Student: The target is the PTS cellobiose transporter subunit IIA from Bacillota.
Target sequence: MEALYEASFTLIGIAGDSKAESMQAIDCCKQGDFEGARKHLAAADETMVKAHDAQTEMLQQEAEGNPVPVNIILVHAQDHLTMAQVMRDMAEQFMDLYQTVQTLKESK
Starting binder: NFSGMSKEEKLEEIGILLIRLDRDPDGPDAEEIVAEIKELLEEMGDPKISRLVNAILRHHARYVARRRQ

Predicted starting complex, target first:
């Protein structure tokens, strides 16, 4: 019960950290700093590992016959994680685009 | 503030307030919602919960600031 709220708030926070790294990656791309952008995307991925580990633990508990209770805040936390993953994937696409633009500009 | 609310009831209220905040992050009620969350954290006095929820509130603040650039 209290542990469920604790886990939910933890997941929302992890998702927020990952979203921030993805946005910083895009900021780096705007400045032409593609090495910095890659570091931020890697940090976003590393952050999401913590969330995936927590989800795996919940799945293992359910498989053992001890399902974790589900309420609306846990559902909300999962929404944040999904959005963080989408933002990370989109940041990589923006990085590819900014790199292509930079290459074209340099080739004149 | 409310000796009648259990810790679990306060946690549930924080969760509800966070959902409301996400629906309209820079709307007319956002500052009041953040203030209510902070009051619940103070009443609870749980350092671990405070760290978790304050991290979420910092992400909210960054999001709002970025939208206003």
Structures and binding changes alike are computed: each change reflects how a structure prediction model rates that variant's interface, and nothing here is measured.

Student: Step 1 puts asparagine in place of Leu11 and tyrosine in place of His59. Leu11, on the binder's first helix, packs against the target's Glu2 and Tyr5. His59, on its third helix, sits on the target's Gly16 and Asp17 and hydrogen-bonds to Asp17. Would this pair disrupt binding?

Tutor: Yes, binding is predicted to weaken, so the template stays as it is. Asn11 keeps Tyr5 but loses Glu2, while Tyr59 shifts towards Lys19 and Ala20 and gives up its hydrogen bonds to Asp17. Swapping a greasy side chain for a polar one at 11 probably costs packing, though the two mutations can't be separated.

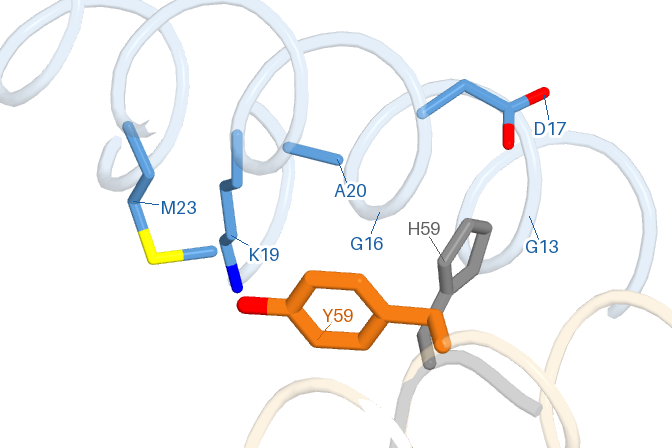
Tyrosine in place of the binder's His59, with the target's Gly13, Gly16, Asp17, Lys19, Ala20 and Met23; old side chain gray, new one orange, target residues blue. Only one of the repeated predictions is pictured each time, with dashes for its possible hydrogen bonds; the text goes by what most predictions agree on, which may be fewer bonds.

Student: Step 2 has methionine in place of Lys48 and tryptophan in place of Val53, both on the third helix. Lys48 forms a salt bridge with the target's Glu6, and Val53 packs on the target's Phe9. Were the binder to carry both, how would it fare against the template?

Tutor: Much worse, by prediction, so neither is kept. The model no longer places the variant reliably, so there are no new contacts to read. One plausible factor is charge: methionine can't pair with Glu6 as lysine does.

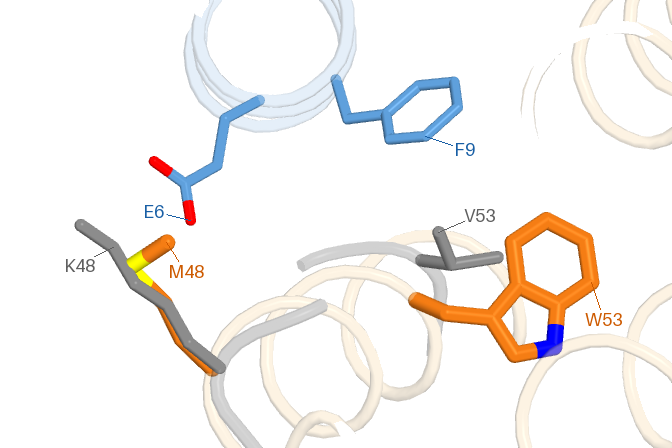
Methionine in place of Lys48 and tryptophan in place of Val53, laid onto the earlier design's pose, with the target's Glu6 and Phe9.

Student: Step 3 changes four residues: leucine in place of Glu12, and methionine in place of Gly15, Asp22 and Lys48. Glu12 packs on the target's Tyr5, Gly15 makes only slight contact with Phe9 and Ile73, Asp22 hydrogen-bonds to His76 and His80, and Lys48 pairs with Glu6. Is it correct to say that this variant outperforms the template?

Tutor: Incorrect; it is predicted to be far worse, and the template stands. Again the model gives no dependable placement. Losing polar and charged groups that face the target's histidines and Glu6 may contribute, but four mutations at once hide which matters most.

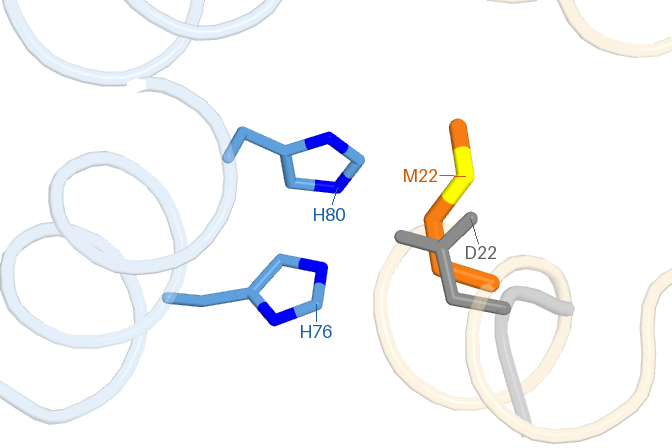
Methionine in place of Asp22, laid onto the earlier design's pose, with the target's His76 and His80.

Student: Step 4 brings isoleucine in place of Glu8, methionine in place of Leu11, phenylalanine in place of Lys48 and valine in place of Ile56. Glu8 touches the target's Met1, Leu11 packs on Glu2 and Tyr5, Lys48 pairs with Glu6, and Ile56 packs on Phe9 and Ile12. Would these disrupt binding?

Tutor: Yes, the prediction is weaker binding, and the set is dropped. Ile8 and Met11 actually touch more of the target, but Phe48 only packs on Glu6, and the shorter Val56 loses Phe9. The lost salt bridge may outweigh the added greasy contact.

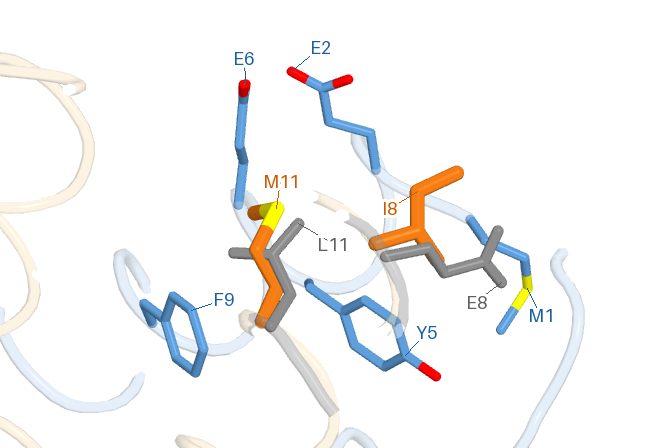
Methionine in place of Leu11 and isoleucine in place of Glu8, with the target's Met1, Glu2, Tyr5, Glu6 and Phe9.

Student: Step 5 pairs asparagine in place of His59 with tryptophan in place of Arg66. His59 holds Gly16 and Asp17. Arg66, near the end of the third helix, packs on the target's Met23 and forms a salt bridge with Asp27, but sits close to the like-charged Lys30. How would this binder fare?

Tutor: Likely better than the template, so both mutations are carried forward. Asn59 keeps Gly16 and a hydrogen bond to Asp17. Trp66 packs on Met23, Ile26 and Met87 and hydrogen-bonds to Asp27 and to Met23's backbone. A broad aromatic ring probably suits that greasy patch better than arginine, though the prediction covers the pair.

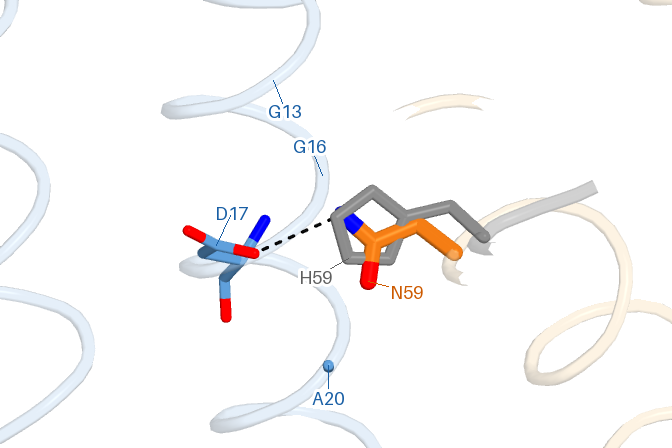
Asparagine in place of His59, with the target's Gly13, Gly16, Asp17 and Ala20.

Student: Step 6, on the updated template, tries isoleucine in place of Leu11, lysine in place of Leu52, leucine in place of Ile56 and asparagine in place of Gln69. Leu11 and Ile56 pack as before, Leu52 lies on the target's Glu6, Phe9 and Thr10, and Gln69, in the tail, hydrogen-bonds to Asp27. Does this variant outperform the template?

Tutor: No; it is predicted to be far worse, and the template is unchanged. Ile11 gains Phe9, Leu56 keeps its contacts, and Lys52 trades its packing for a hydrogen bond to Thr10. Asn69 loses Asp27, perhaps because its side chain is shorter, but that alone needn't explain so large a drop.

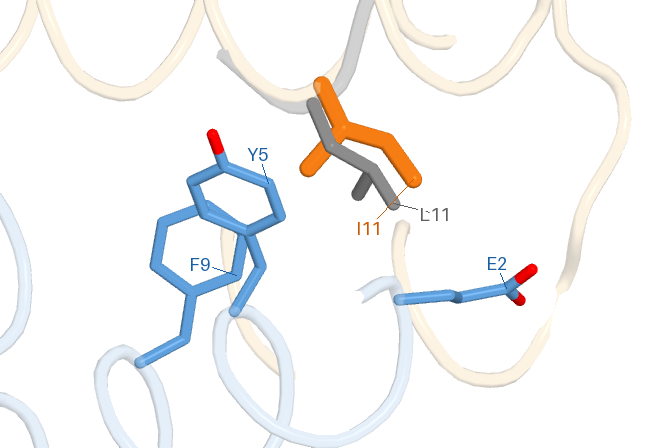
Isoleucine in place of Leu11, with the target's Glu2, Tyr5 and Phe9.

Student: Step 7 is tyrosine in place of Phe2 and serine in place of Asp22. Phe2 has no steady contact with the target; Asp22 packs on His76 and hydrogen-bonds to both His76 and His80. Is binding disrupted?

Tutor: No, binding looks undisturbed in the prediction, and with no gain the template stays. Tyr2 still touches nothing steadily. Ser22 keeps both hydrogen bonds but not the packing, which suggests that a small polar group can serve here without a charge.

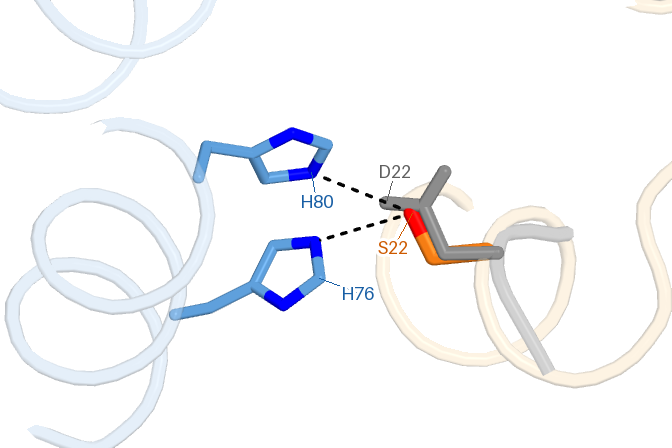
Serine in place of Asp22, with the target's His76 and His80.

Student: Step 8 puts leucine in place of Glu43, on the second helix and away from the target, and lysine in place of Leu52, which packs on Glu6, Phe9 and Thr10. Relative to the template?

Tutor: Expected to be on par, so neither is adopted. Leu43 still makes no steady contact. Lys52 lets go of Phe9, stays against Glu6 and hydrogen-bonds to Thr10. The polar contact may make up for the lost greasy one.

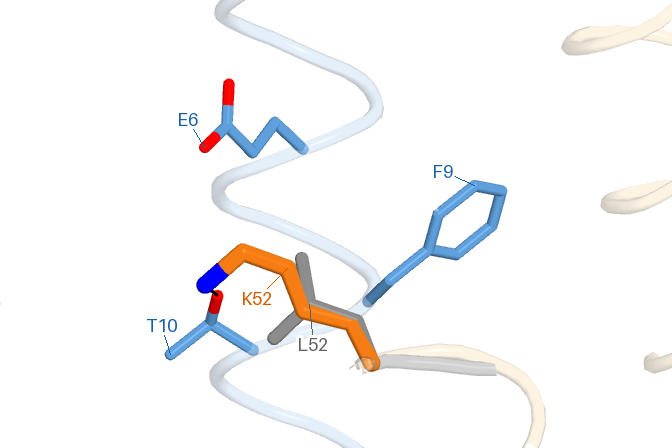
Lysine in place of Leu52, with the target's Glu6, Phe9 and Thr10.

Student: Step 9 has tryptophan in place of Leu11, which packs on Glu2 and Tyr5, and lysine in place of Ile49, which packs on Glu6 from the third helix. Is it correct that this variant beats the template?

Tutor: Incorrect; it is predicted to fall far short, and the template holds. Yet Trp11 adds Phe9, and Lys49 forms a salt bridge with Glu2. The contacts don't explain the drop; Trp11's bulk may be hard to accommodate.

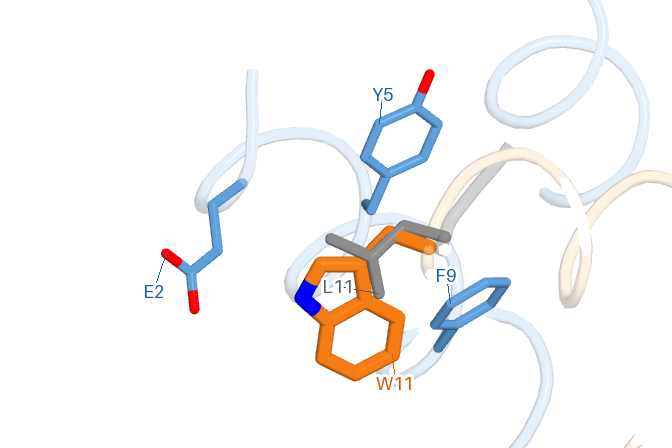
Tryptophan in place of Leu11, with the target's Glu2, Tyr5 and Phe9.

Student: Step 10 combines leucine in place of Lys7, glutamate in place of Asp22, leucine in place of Ile56 and glutamate in place of Gln69. Lys7 pairs with the target's Glu2, Asp22 bonds to the two histidines, Ile56 packs on Phe9 and Ile12, and Gln69 bonds to Asp27. Would they disrupt binding?

Tutor: Yes, severely, by prediction, so all four are left out. Leu7 still packs on Glu2 but without the salt bridge, Glu22 keeps its hydrogen bonds, and Leu56 keeps its packing. Glu69 loses Asp27, plausibly because two negative charges repel. How much each mutation costs is unknown.

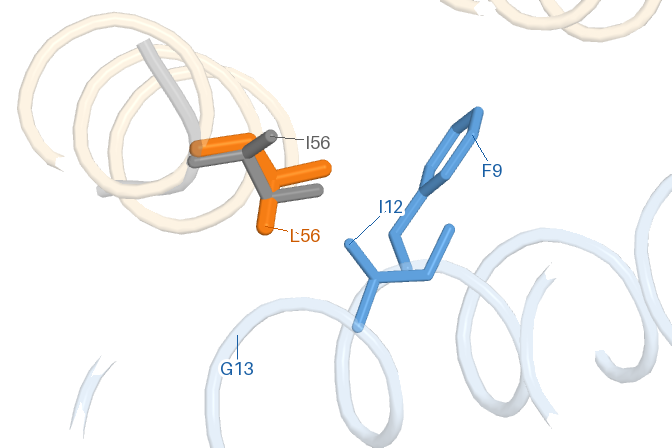
Leucine in place of Ile56, with the target's Phe9, Ile12 and Gly13.

Student: Step 11 is phenylalanine in place of Leu11 and glutamine in place of Glu12. Leu11 packs on Glu2 and Tyr5, and Glu12 on Tyr5. How would the pair do?

Tutor: Likely worse than the template, which therefore stays. Phe11 reaches Phe9 as well, and Gln12 still packs on Tyr5, while Leu52 loses Phe9. Those contacts give no clear reason, though the larger ring may crowd its neighbours.

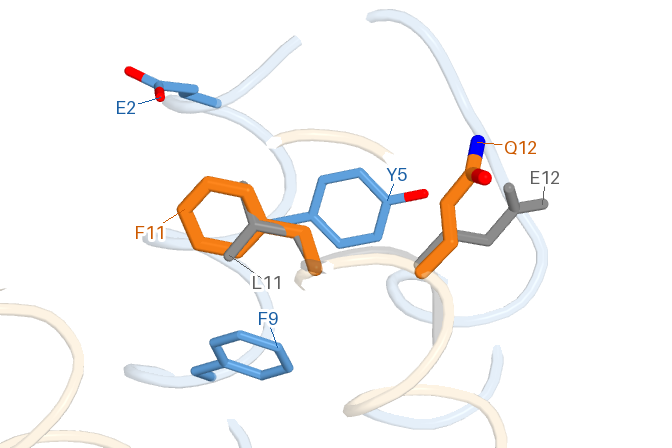
Phenylalanine in place of Leu11 and glutamine in place of Glu12, with the target's Glu2, Tyr5 and Phe9.

Student: Step 12 makes four mutations: arginine in place of Glu12, isoleucine in place of Leu18, histidine in place of Asp22 and lysine in place of Leu52. Glu12 packs on Tyr5, Leu18 on Phe9, Asp22 contacts the two histidines, and Leu52 covers Glu6, Phe9 and Thr10. Does this variant outperform the template?

Tutor: Correct, it is predicted to do better, and all four join the template. Arg12 adds a hydrogen bond to Tyr5, Ile18 reaches Ile12 as well as Phe9, His22 packs on both His76 and His80 while bonding to His76, and Lys52 bonds to Thr10. The gain may come from joining polar contacts to packing, but no single mutation can claim it.

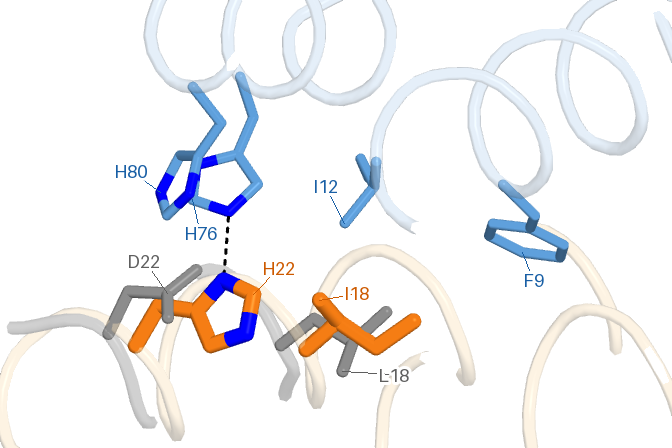
Histidine in place of Asp22 and isoleucine in place of Leu18, with the target's Phe9, Ile12, His76 and His80.

Student: Step 13 puts aspartate in place of His22, glutamate in place of Asp29, leucine in place of Lys52 and arginine in place of Trp66. His22 packs on the target's histidines, Asp29 touches nothing steadily, Lys52 bonds to Thr10, and Trp66 covers Met23, Ile26 and Met87. Is binding disrupted?

Tutor: Yes, weaker binding is predicted, and the template keeps its residues. Asp22 regains its bond to His80 but packs only on His76; Leu52 packs on Glu6 and Thr10; Glu29 stays clear of the target. Arg66 recovers the salt bridge with Asp27 but loses Ile26 and Met87, a likely cost in greasy contact.

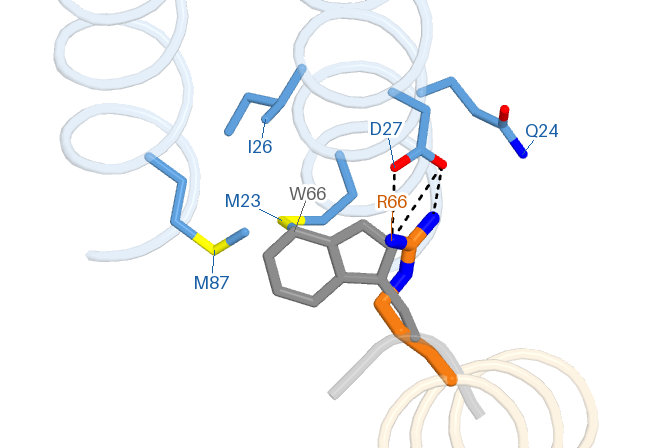
Arginine in place of Trp66, with the target's Met23, Gln24, Ile26, Asp27 and Met87.

Student: Step 14 tries aspartate in place of Glu8 and asparagine in place of Gly15. Glu8 now packs on Met1, Glu2 and Tyr5, despite the like charge of Glu2; Gly15 only grazes Phe9 and Ile73. How would it fare?

Tutor: Likely worse than the template, so neither is kept. Asp8 loses Met1, perhaps through its shorter side chain, and stays near the like-charged Glu2. Asn15 gains packing on Phe9 and Ile73 and a hydrogen bond to Tyr5's backbone, so the contacts explain the result only in part.

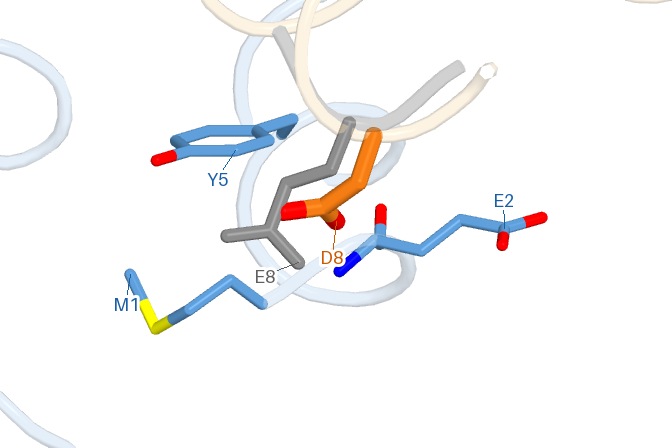
Aspartate in place of Glu8, with the target's Met1, Glu2 and Tyr5.

Student: Step 15 has aspartate in place of Glu8, serine in place of Arg12, glycine in place of Lys52 and histidine in place of Asn59. Glu8 packs on Met1, Glu2 and Tyr5, Arg12 bonds to Tyr5, Lys52 to Thr10, and Asn59 to Asp17. Does this one outperform the template?

Tutor: Incorrect; a far worse result is predicted, and the template remains. His59 gains contacts around Gly13, Gly16 and Asp17, but Asp8, Ser12 and Gly52 hardly meet the target. Small side chains at 12 and 52 probably can't replace the lost hydrogen bonds.

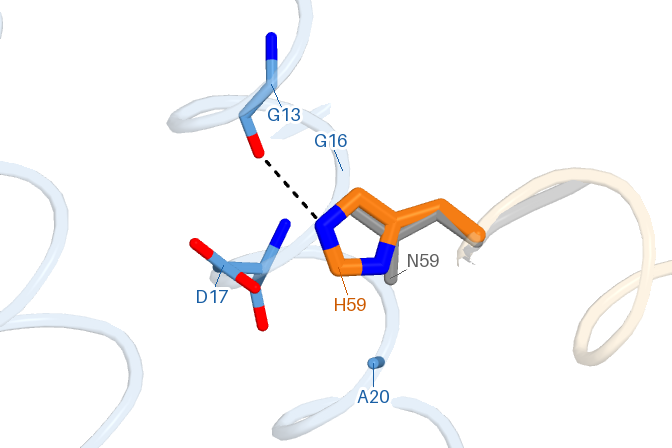
Histidine in place of Asn59, with the target's Gly13, Gly16, Asp17 and Ala20.

Student: Step 16 is leucine in place of Ile16, which brushes the target's Ile73 from the first helix, and glutamate in place of Asp29, which has no steady contact. Would binding suffer?

Tutor: No, it is predicted to be about the same, so the template stays. Leu16 lightly touches Ile72 and Ile73, and Glu29 remains clear of the target. Both swaps preserve the side chain's character at the edge of the interface, which fits the small effect.

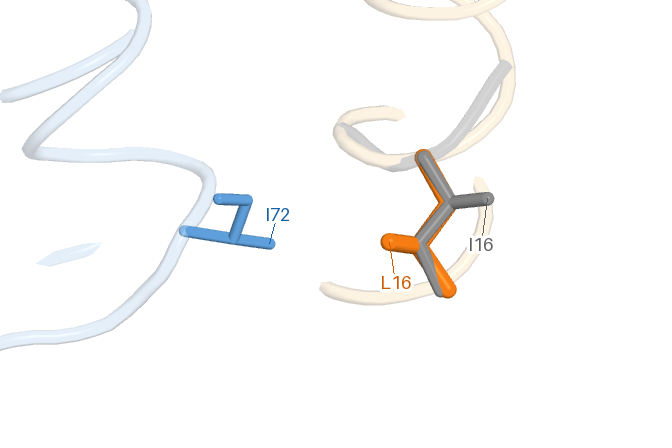
Leucine in place of Ile16, with the target's Ile72.

Student: Which design comes out best?

Tutor: The template from step 12, with Arg12, Ile18, His22, Lys52, Asn59 and Trp66, predicted to be far better than the starting binder.
Final binder: NFSGMSKEEKLREIGILIIRLHRDPDGPDAEEIVAEIKELLEEMGDPKISRKVNAILRNHARYVAWRRQ

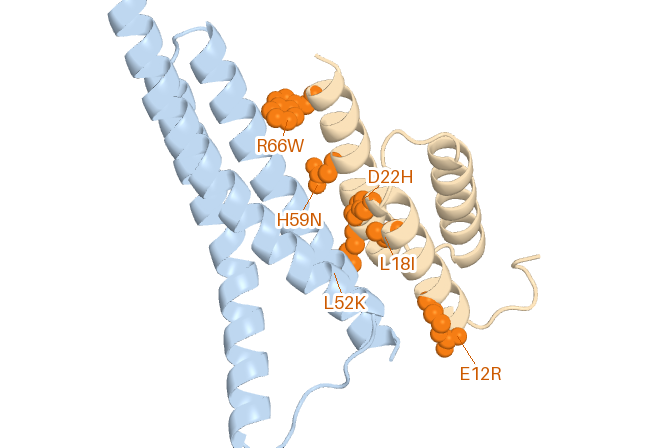
The whole final complex, target pale blue and binder pale orange, with the side chains that differ from the start as orange spheres.

Student: So what does this target want from a binder?

Tutor: The predictions favor two helices that combine greasy packing with well-placed polar groups. At 11, keep leucine: asparagine, methionine, isoleucine, tryptophan and phenylalanine all appear in weaker variants, though never alone. Keep Ile14, Ile18, Val53 and Ile56 as the greasy side chains around the target's Phe9.

At 22, facing His76 and His80, a polar side chain is favored; serine matches aspartate, and histidine sits in the best design. At 12, arginine can bond to Tyr5. At 52, lysine and leucine look nearly interchangeable in step 8, while glycine appears only in a much weaker set. At 59, asparagine or histidine can reach Asp17, whereas tyrosine loses that bond. At 66, tryptophan is favored over arginine in both directions, each time alongside other mutations.

Student: And what should be avoided?

Tutor: Be wary of removing Lys48's positive charge near Glu6, or of trading Gln69 for asparagine or glutamate, which lose Asp27. Added contacts aren't enough by themselves: several variants gain them and are still predicted to bind less well.